Editing a minibinder against a Deinococcus YopX domain protein

The target is a YopX protein domain-containing protein from Deinococcus.

Target sequence: MGTFDILVIPQRCEQCRNIVENRYQFKYGTPWQKEFSLGDDVNWEGNPIRWNGRPIPGLIVADAEIEPYPDCKFEYESSVIYIDNGKFIGAGRNSGRFQFGQDDYALPIESYRPLQFEEATQGVSE

Starting binder sequence: NLASLYYLADMGEGIANSLDNGGKFSLKQAKFFLRVVERMIKLLEEIRKIDPNNEDVKEGLKKFKEAKKELEEQIKKLQ

In silico complex, binder last:
Amino acid sequence: MGTFDILVIPQRCEQCRNIVENRYQFKYGTPWQKEFSLGDDVNWEGNPIRWNGRPIPGLIVADAEIEPYPDCKFEYESSVIYIDNGKFIGAGRNSGRFQFGQDDYALPIESYRPLQFEEATQGVSE
Amino acid sequence: NLASLYYLADMGEGIANSLDNGGKFSLKQAKFFLRVVERMIKLLEEIRKIDPNNEDVKEGLKKFKEAKKELEEQIKKLQ
């Protein structure tokens, strides 16, 4: 998919410590190269064939790519956007906890279980 | 449940990083984030009932309660 939207968040850069406009590219929704801010609604308007996924209710995590900040070139290796009932509530690093398949642009947080996580012994003792 | 704790910690850090903008919120953004922070506190307190000695929950509550105070102060100044 070549088309994406952008979530723009002024944040303190982890490397240079300046306040910068972090730009997170994502495909969840109906992407039209539009810019969004925190509190905005995800766009689902338009032809359903252009939908990347479907609206997921509740608290979800969407796959994202942060654009490198031009001056210090800081970027995360992998990024995510957090969405609550269709509203953008945050963004940050994906530390490897969320794994997205080729057709998975977002996952519900409450029911998400990575395959390798399900093989762990967490919670098995009780 | 336990799976929610891992995802909540990652989400909490991401939201906290989204709040770390040098204190320059519009009134609309500050009110929006105050609601988000209040929902996160409620969620963490429900988890604390299940796992009262969880250190990640304690740290999350501390961070979000501090963020709540800061957002409330910003809203007062902007009104």

All structures and changes in binding described here are computed predictions, not measurements.

If the F32W mutant were built, would it bind better than the parent sequence, which for now is the starting design?

Result: Probably not; it is predicted to fall short. F32, in the binder's second helix, rests against target G39, K87 and I89. The tryptophan mutant cannot be placed on the target with confidence, so it is only an inference that the larger ring fits poorly.

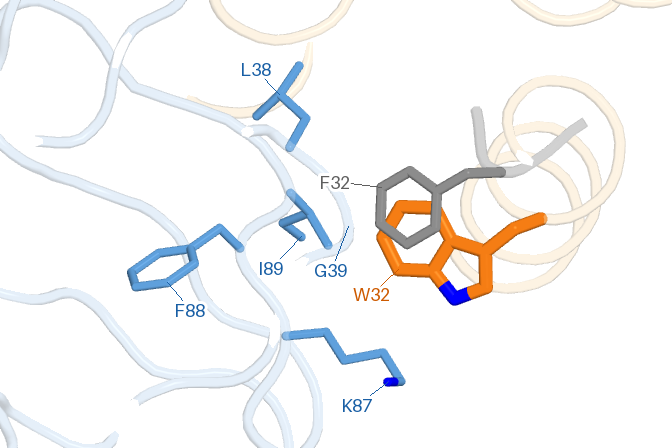
F32W near target L38, G39, K87, F88 and I89, with the old side chain gray, the new one orange and target residues blue. Only one of the repeated predictions is pictured each time, with dashes for its possible hydrogen bonds; the text follows the consensus of the predictions, so the two can differ.

Which label suits D10E, in the first helix: beneficial, detrimental or neutral?

Result: Neutral, by prediction. Binder D10 forms a salt bridge with target R97, and its backbone hydrogen-bonds to Y82. The longer glutamate loses both, but still touches R97, reaches target N94 and hydrogen-bonds to S95. One set of polar contacts seems to compensate for the other, and D10 stays.

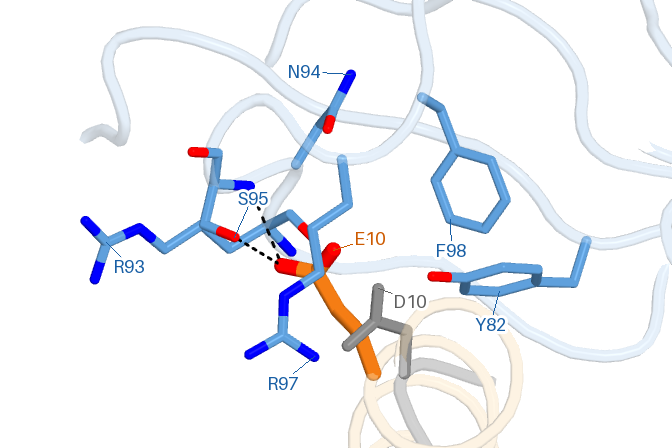
D10E with target Y82, N94, S95 and R97.

What does A3W+V36I, one edit in each helix, do to complex formation?

Result: It is predicted to change little. Binder A3 only grazes target R113 and F117, and tryptophan finds no lasting partner. Isoleucine at 36 keeps valine's hydrophobic contact with target I89 and adds D84. The added bulk brings no evident gain, and neither edit is kept.

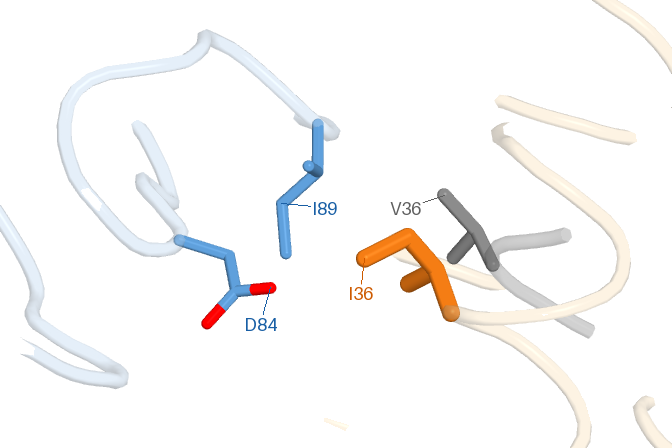
V36I beside target D84 and I89.

Would I15Q, in the first helix, outdo the parent sequence?

Result: Probably not; weaker binding is expected. Binder I15 lies against target I89, whereas glutamine holds no stable contact and the binder shifts position. A polar amide is presumably a poor partner for this hydrophobic strand residue.

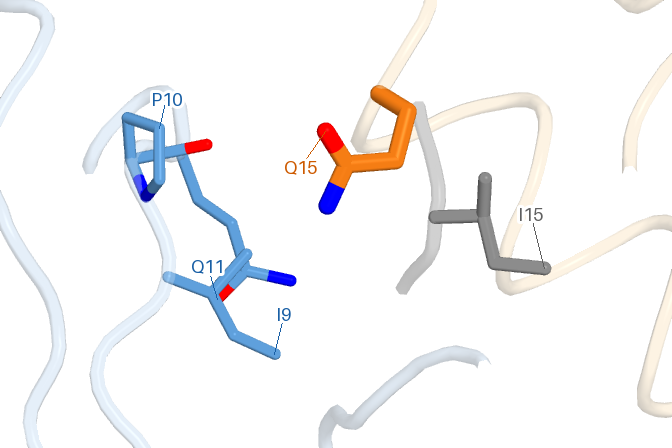
I15Q with target I9, P10 and Q11, the old binder overlaid on the new pose.

Is F32H beneficial, detrimental or neutral?

Result: It is modelled as neutral. Histidine keeps the contact with target K87, gives up G39 and I89, and hydrogen-bonds to D84. Target D84 also gains a contact with binder V36 but loses its salt bridge to binder R39. These exchanges appear to cancel, and F32 remains.

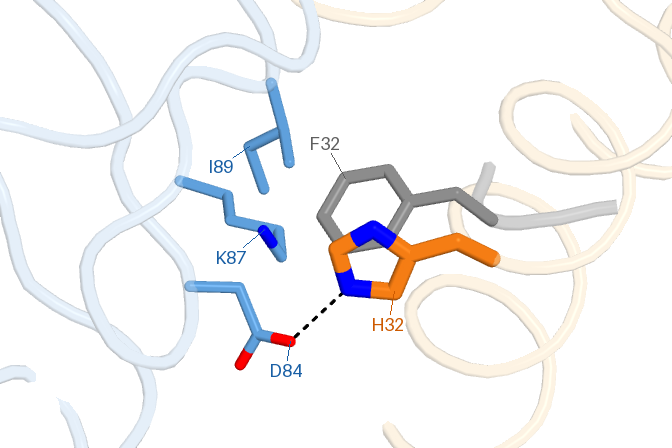
F32H with target D84, K87 and I89, the old binder overlaid on the new pose.

How does complex formation respond to Y6F+Y7A, in the first helix?

Result: It is predicted to be favoured. Phenylalanine at 6 leans on target R97 as tyrosine does, so that contact needs no hydroxyl. Binder Y7 touches target R97, F98 and Y112 and hydrogen-bonds to the R113 backbone, while alanine retains only F98. Fewer contacts do not explain an improvement, though a smaller side chain may let the helix settle more comfortably. Neither edit can be credited alone, and both enter the parent sequence.

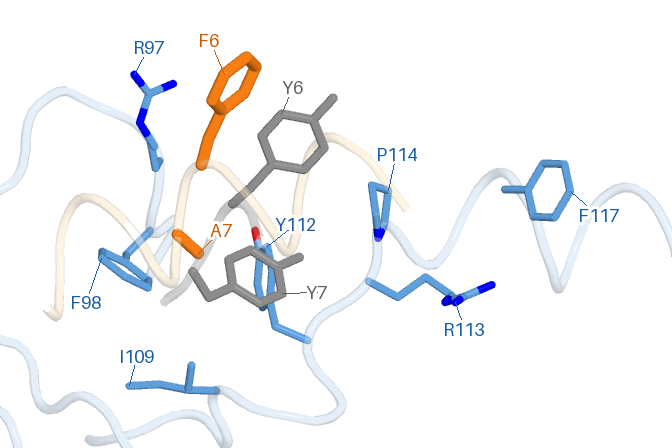
Y6F+Y7A with target R97, F98, Y112 and R113.

Suppose D20Y were made in the loop between the helices: would it beat the new parent sequence?

Result: Probably not; it is predicted to bind less well. Binder D20, salt-bridged to target R12 in the starting design, only brushes it in this parent sequence. Tyrosine makes no persistent contact, and so small a difference leaves the decline largely unexplained.

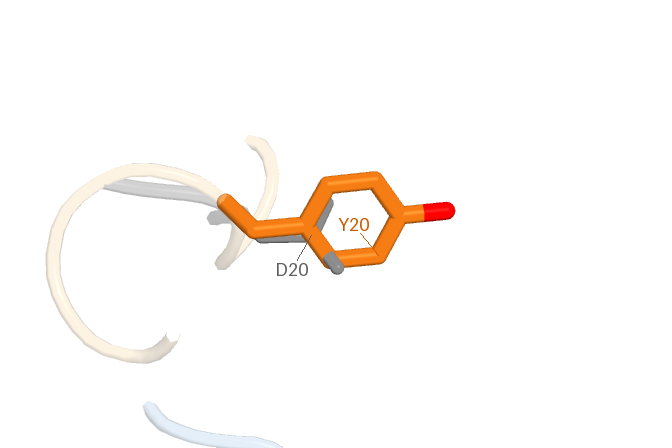
D20Y, with the old binder overlaid on the new pose and no target residue close enough to draw.

How would you label M11W+I15W: beneficial, detrimental or neutral?

Result: Strongly detrimental, by prediction. In the first helix, binder M11 fits against target L59, Y82 and I109, and I15 against Y82 and I89. W11 trades I109 for I89, while W15 leaves Y82 and adds a hydrogen bond to the I89 backbone. Although new contacts appear elsewhere, binder F33 loses target L38 and binder V36 loses I89. The two large rings may disturb the second helix's packing, but their effects cannot be separated here.

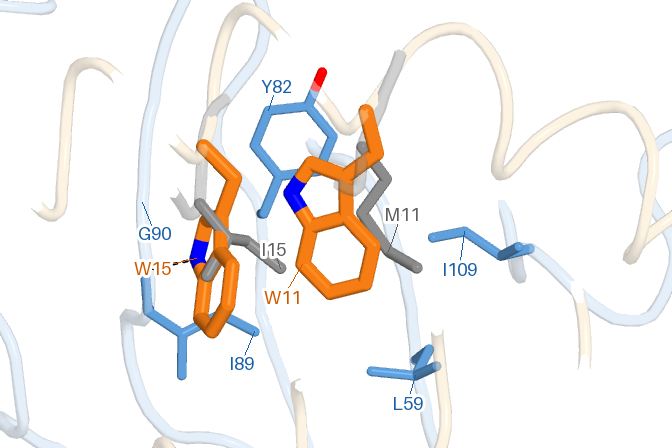
M11W+I15W with target L59, Y82, I89, G90 and I109.

What do you expect the loop edit G22P to do to complex formation?

Result: The prediction favours the complex. Binder G22 scarcely reaches target I19, and proline has no regular partner, so contacts do not account for the gain. Proline restricts the backbone far more than glycine and may hold the loop in a useful shape. G22P is carried forward.

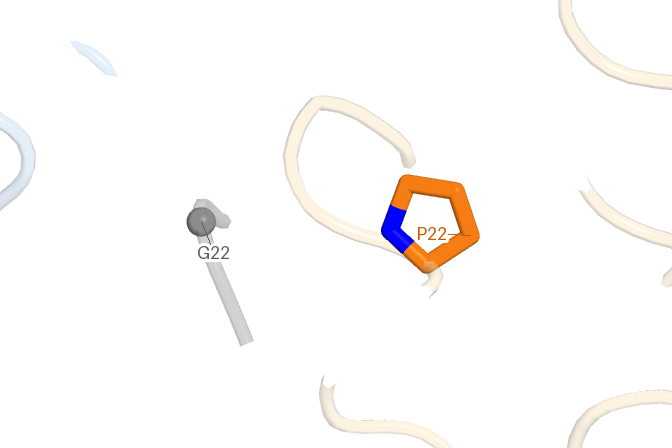
G22P, with the old binder overlaid on the new pose and no target residue close enough to draw.

Would a mutant carrying F25V, also in the loop, bind better than the parent sequence?

Result: Probably not; it is computed to be worse. Neither side chain touches the target consistently in this comparison. The contacts give no explanation, though the ring might support the binder's own fold in a way valine cannot.

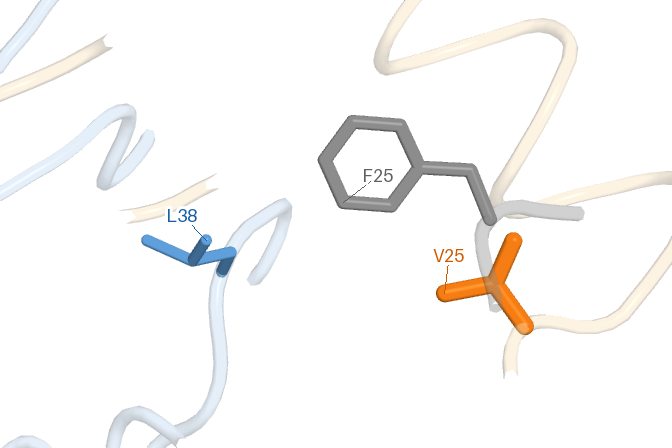
F25V near target L38.

Does F33Y, in the second helix, count as beneficial, detrimental or neutral?

Result: Detrimental, by a large predicted margin. Binder F33 sits against target L38 and I89, and tyrosine keeps only L38. The sole chemical difference is a hydroxyl, which may be costly to bury among hydrophobic side chains without a hydrogen-bond partner.

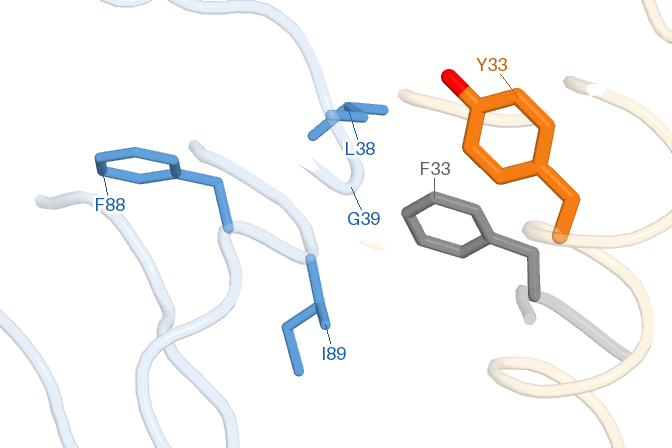
F33Y with target L38, G39, F88 and I89.

How does F33M affect complex formation?

Result: It is predicted to be strongly favoured. Methionine also keeps only target L38, so losing I89 cannot by itself explain tyrosine's result. The binder shifts, its N17 backbone gains a hydrogen bond to target Q11, and its D20 comes to rest on Q11 too. A flexible, nonpolar side chain plausibly allows a seating that the rigid rings do not. F33M joins the parent sequence.

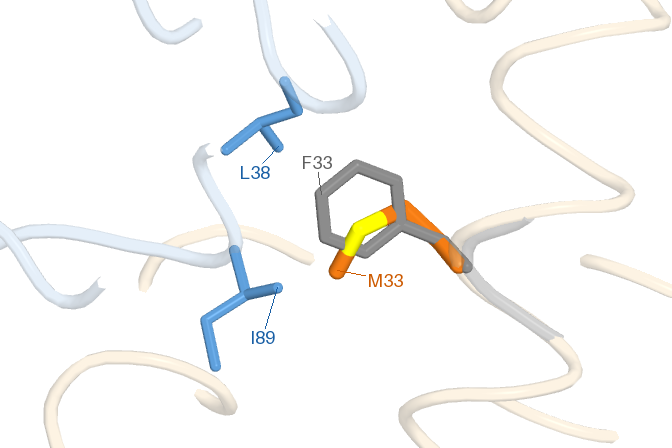
F33M with target L38 and I89, the old binder overlaid on the new pose.

If D20V were built, would it surpass this parent sequence?

Result: Probably not; the two are predicted to be even. Binder D20 now touches target Q11 and R12 and hydrogen-bonds to the R12 backbone. Valine instead meets target Q11 and I19, and the bond from binder N17 to Q11 disappears. New hydrophobic contact may offset the lost hydrogen bonds. D20 is retained.

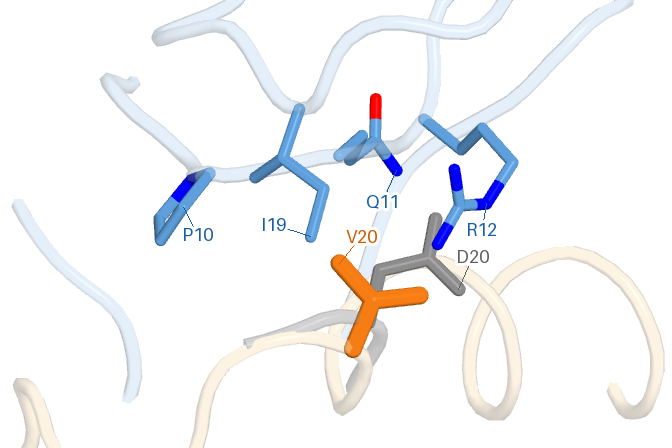
D20V with target P10, Q11, R12 and I19.

Beneficial, detrimental or neutral: which describes I15Y?

Result: Severely detrimental, as modelled. Tyrosine preserves isoleucine's contact with target I89, hydrogen-bonds to its backbone and reaches G90. Further along the helix, however, binder F6 and A7 leave target R97 and F98 for Y112, with A7 also meeting I109, and binder D10 loses its bond to Y82. The larger residue seems to gain local contacts at the expense of the rest of the helix.

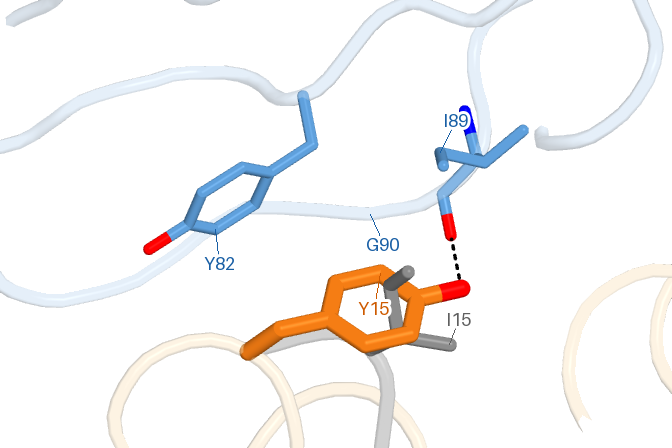
I15Y with target Y82, I89 and G90.

What happens to complex formation with S18K, near the end of the first helix?

Result: It is predicted to be heavily disfavoured. Binder S18 nestles against target I9 and hydrogen-bonds to Q11 and the A91 backbone. Lysine replaces these with packing against Q11 and a hydrogen bond to target Y76. Binder N17 and D20 lose Q11, and D10 loses F98, although D20 gains a salt bridge to target R12 and binder M40 reaches L59. The site appears to suit a short polar side chain that can bond close to the helix.

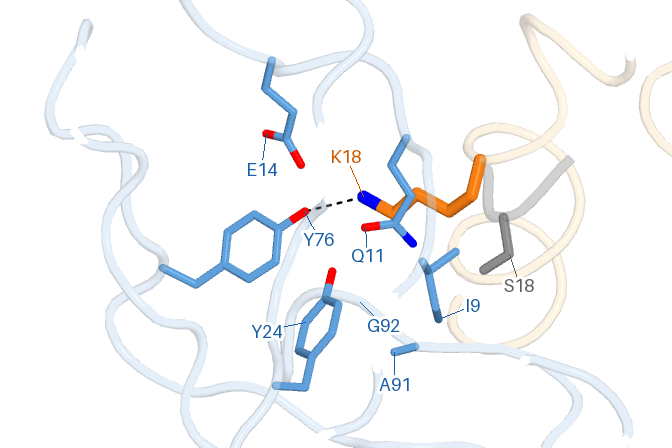
S18K with target I9, Q11, Y76 and A91.

Would F6G+D10N bind the target better than the parent sequence does?

Result: Probably not; they are expected to be level. Glycine loses most of the ring's contact with target R97. Asparagine gives up the R97 salt bridge but adds hydrogen bonds to target Y82 and the R93 and S95 backbones. As the binder shifts, its M11 backbone bonds to Y82, its M33 reaches I89 and its L8 leaves I109. Gains may balance losses, and neither edit is adopted.

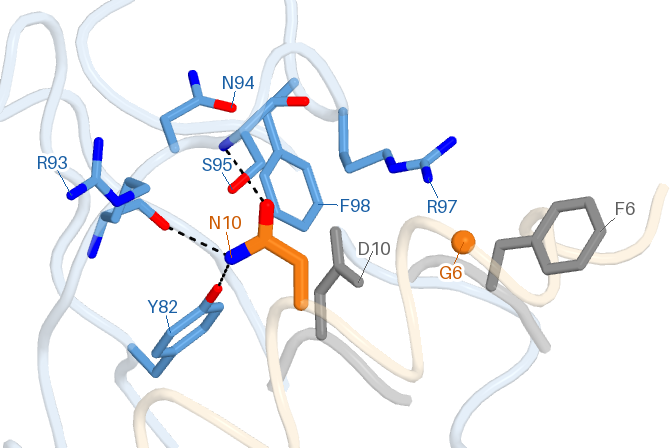
F6G+D10N with target Y82, R93, S95, R97 and F98.

Should the loop edit N21I be called beneficial, detrimental or neutral?

Result: Detrimental, in the prediction. Binder N21 touches target I19, and isoleucine touches both I19 and P10. Next door, however, binder D20 stops packing against target Q11 and R12. The branched side chain may cost its neighbour more than it gains for itself.

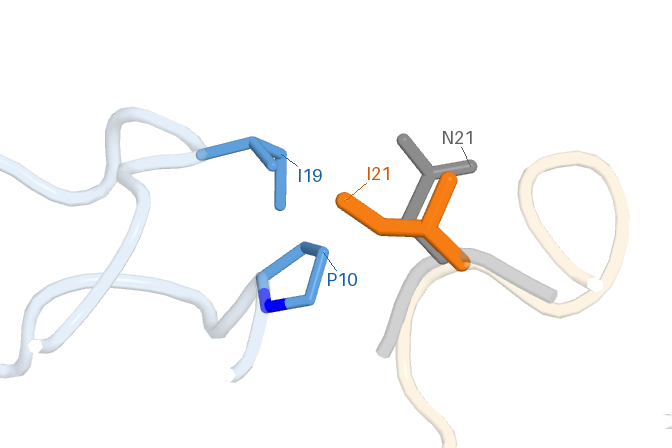
N21I with target P10 and I19.

What is your forecast for complex formation with A7R?

Result: It is predicted to stay about the same. Arginine contacts target F98 just as alanine does, and forms no salt bridge with the target. The binder moves, its L8 losing target I109 and its D10 losing F98. A long side chain thus seems tolerable here but offers no advantage, and A7 stays.

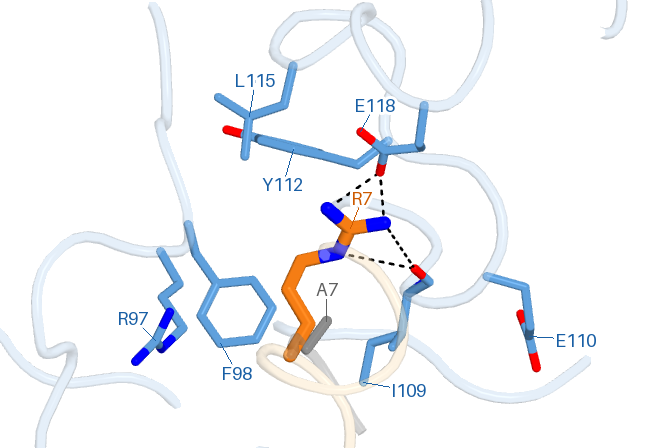
A7R with target R97, F98, I109, E110 and Y112.

Assuming I15Y+D20Y were built, would it beat the parent sequence?

Result: Probably not; it is predicted to fall far short. Y15 again touches target I89 and bonds to its backbone, while Y20 gives up aspartate's hold on target Q11 and R12. Binder M11, N17 and S18 also lose contacts with target I109, Q11 and I9, respectively. Each edit is unfavourable in its separate trial, and pairing them brings no rescue.

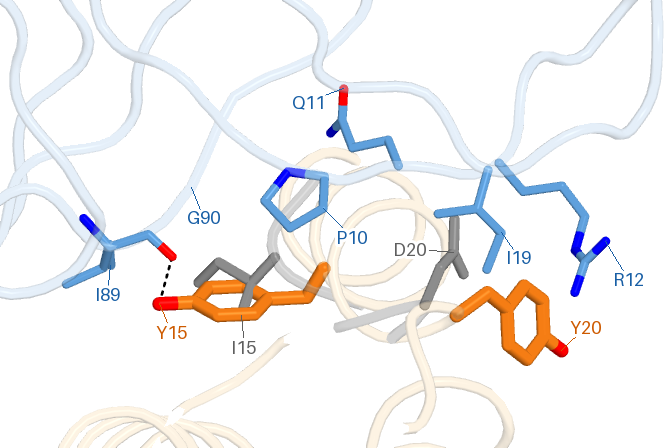
I15Y+D20Y with target Q11, R12, I19, I89 and G90.

The best design overall carries Y6F+Y7A+G22P+F33M. It is predicted to bind far better than the starting design, and its interface is modelled with confidence.

Final binder sequence: NLASLFALADMGEGIANSLDNPGKFSLKQAKFMLRVVERMIKLLEEIRKIDPNNEDVKEGLKKFKEAKKELEEQIKKLQ

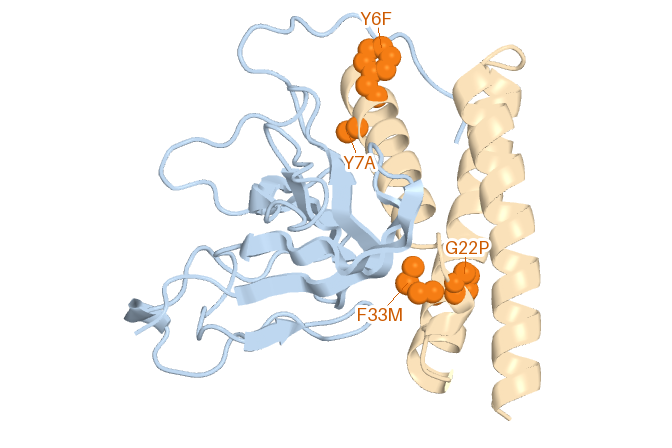
The whole final complex, with the target pale blue, the binder pale orange and side chains that differ from the start as orange spheres.

What, then, does this target want from a binder? The predictions favour hydrophobic side chains of moderate size over its strands: binder M11 against target L59, Y82 and I109, and binder I15, F32 and V36 around target I89. Beside target L38, they prefer flexible methionine at binder position 33 to either ring tried. Near target R97 and F98, they favour binder F6 and A7 as a pair, and in the binder's loop they favour proline at 22 and phenylalanine at 25.

Polar contacts complete the modelled interface. The binder's small S18 bonds to target Q11 and A91, its N17 and D20 engage Q11 and R12, and its D10 and R39 form salt bridges with R97 and D84, although those bridges appear exchangeable for other polar contacts.

The predictions argue against glutamine or tyrosine at binder position 15, paired tryptophans at 11 and 15, lysine at 18, tyrosine at 20 or 33, isoleucine at 21, valine at 25 and tryptophan at 32. Several of these add a local contact while others vanish elsewhere, so the favoured side chain tends to be one that lets the rest of the binder stay well seated.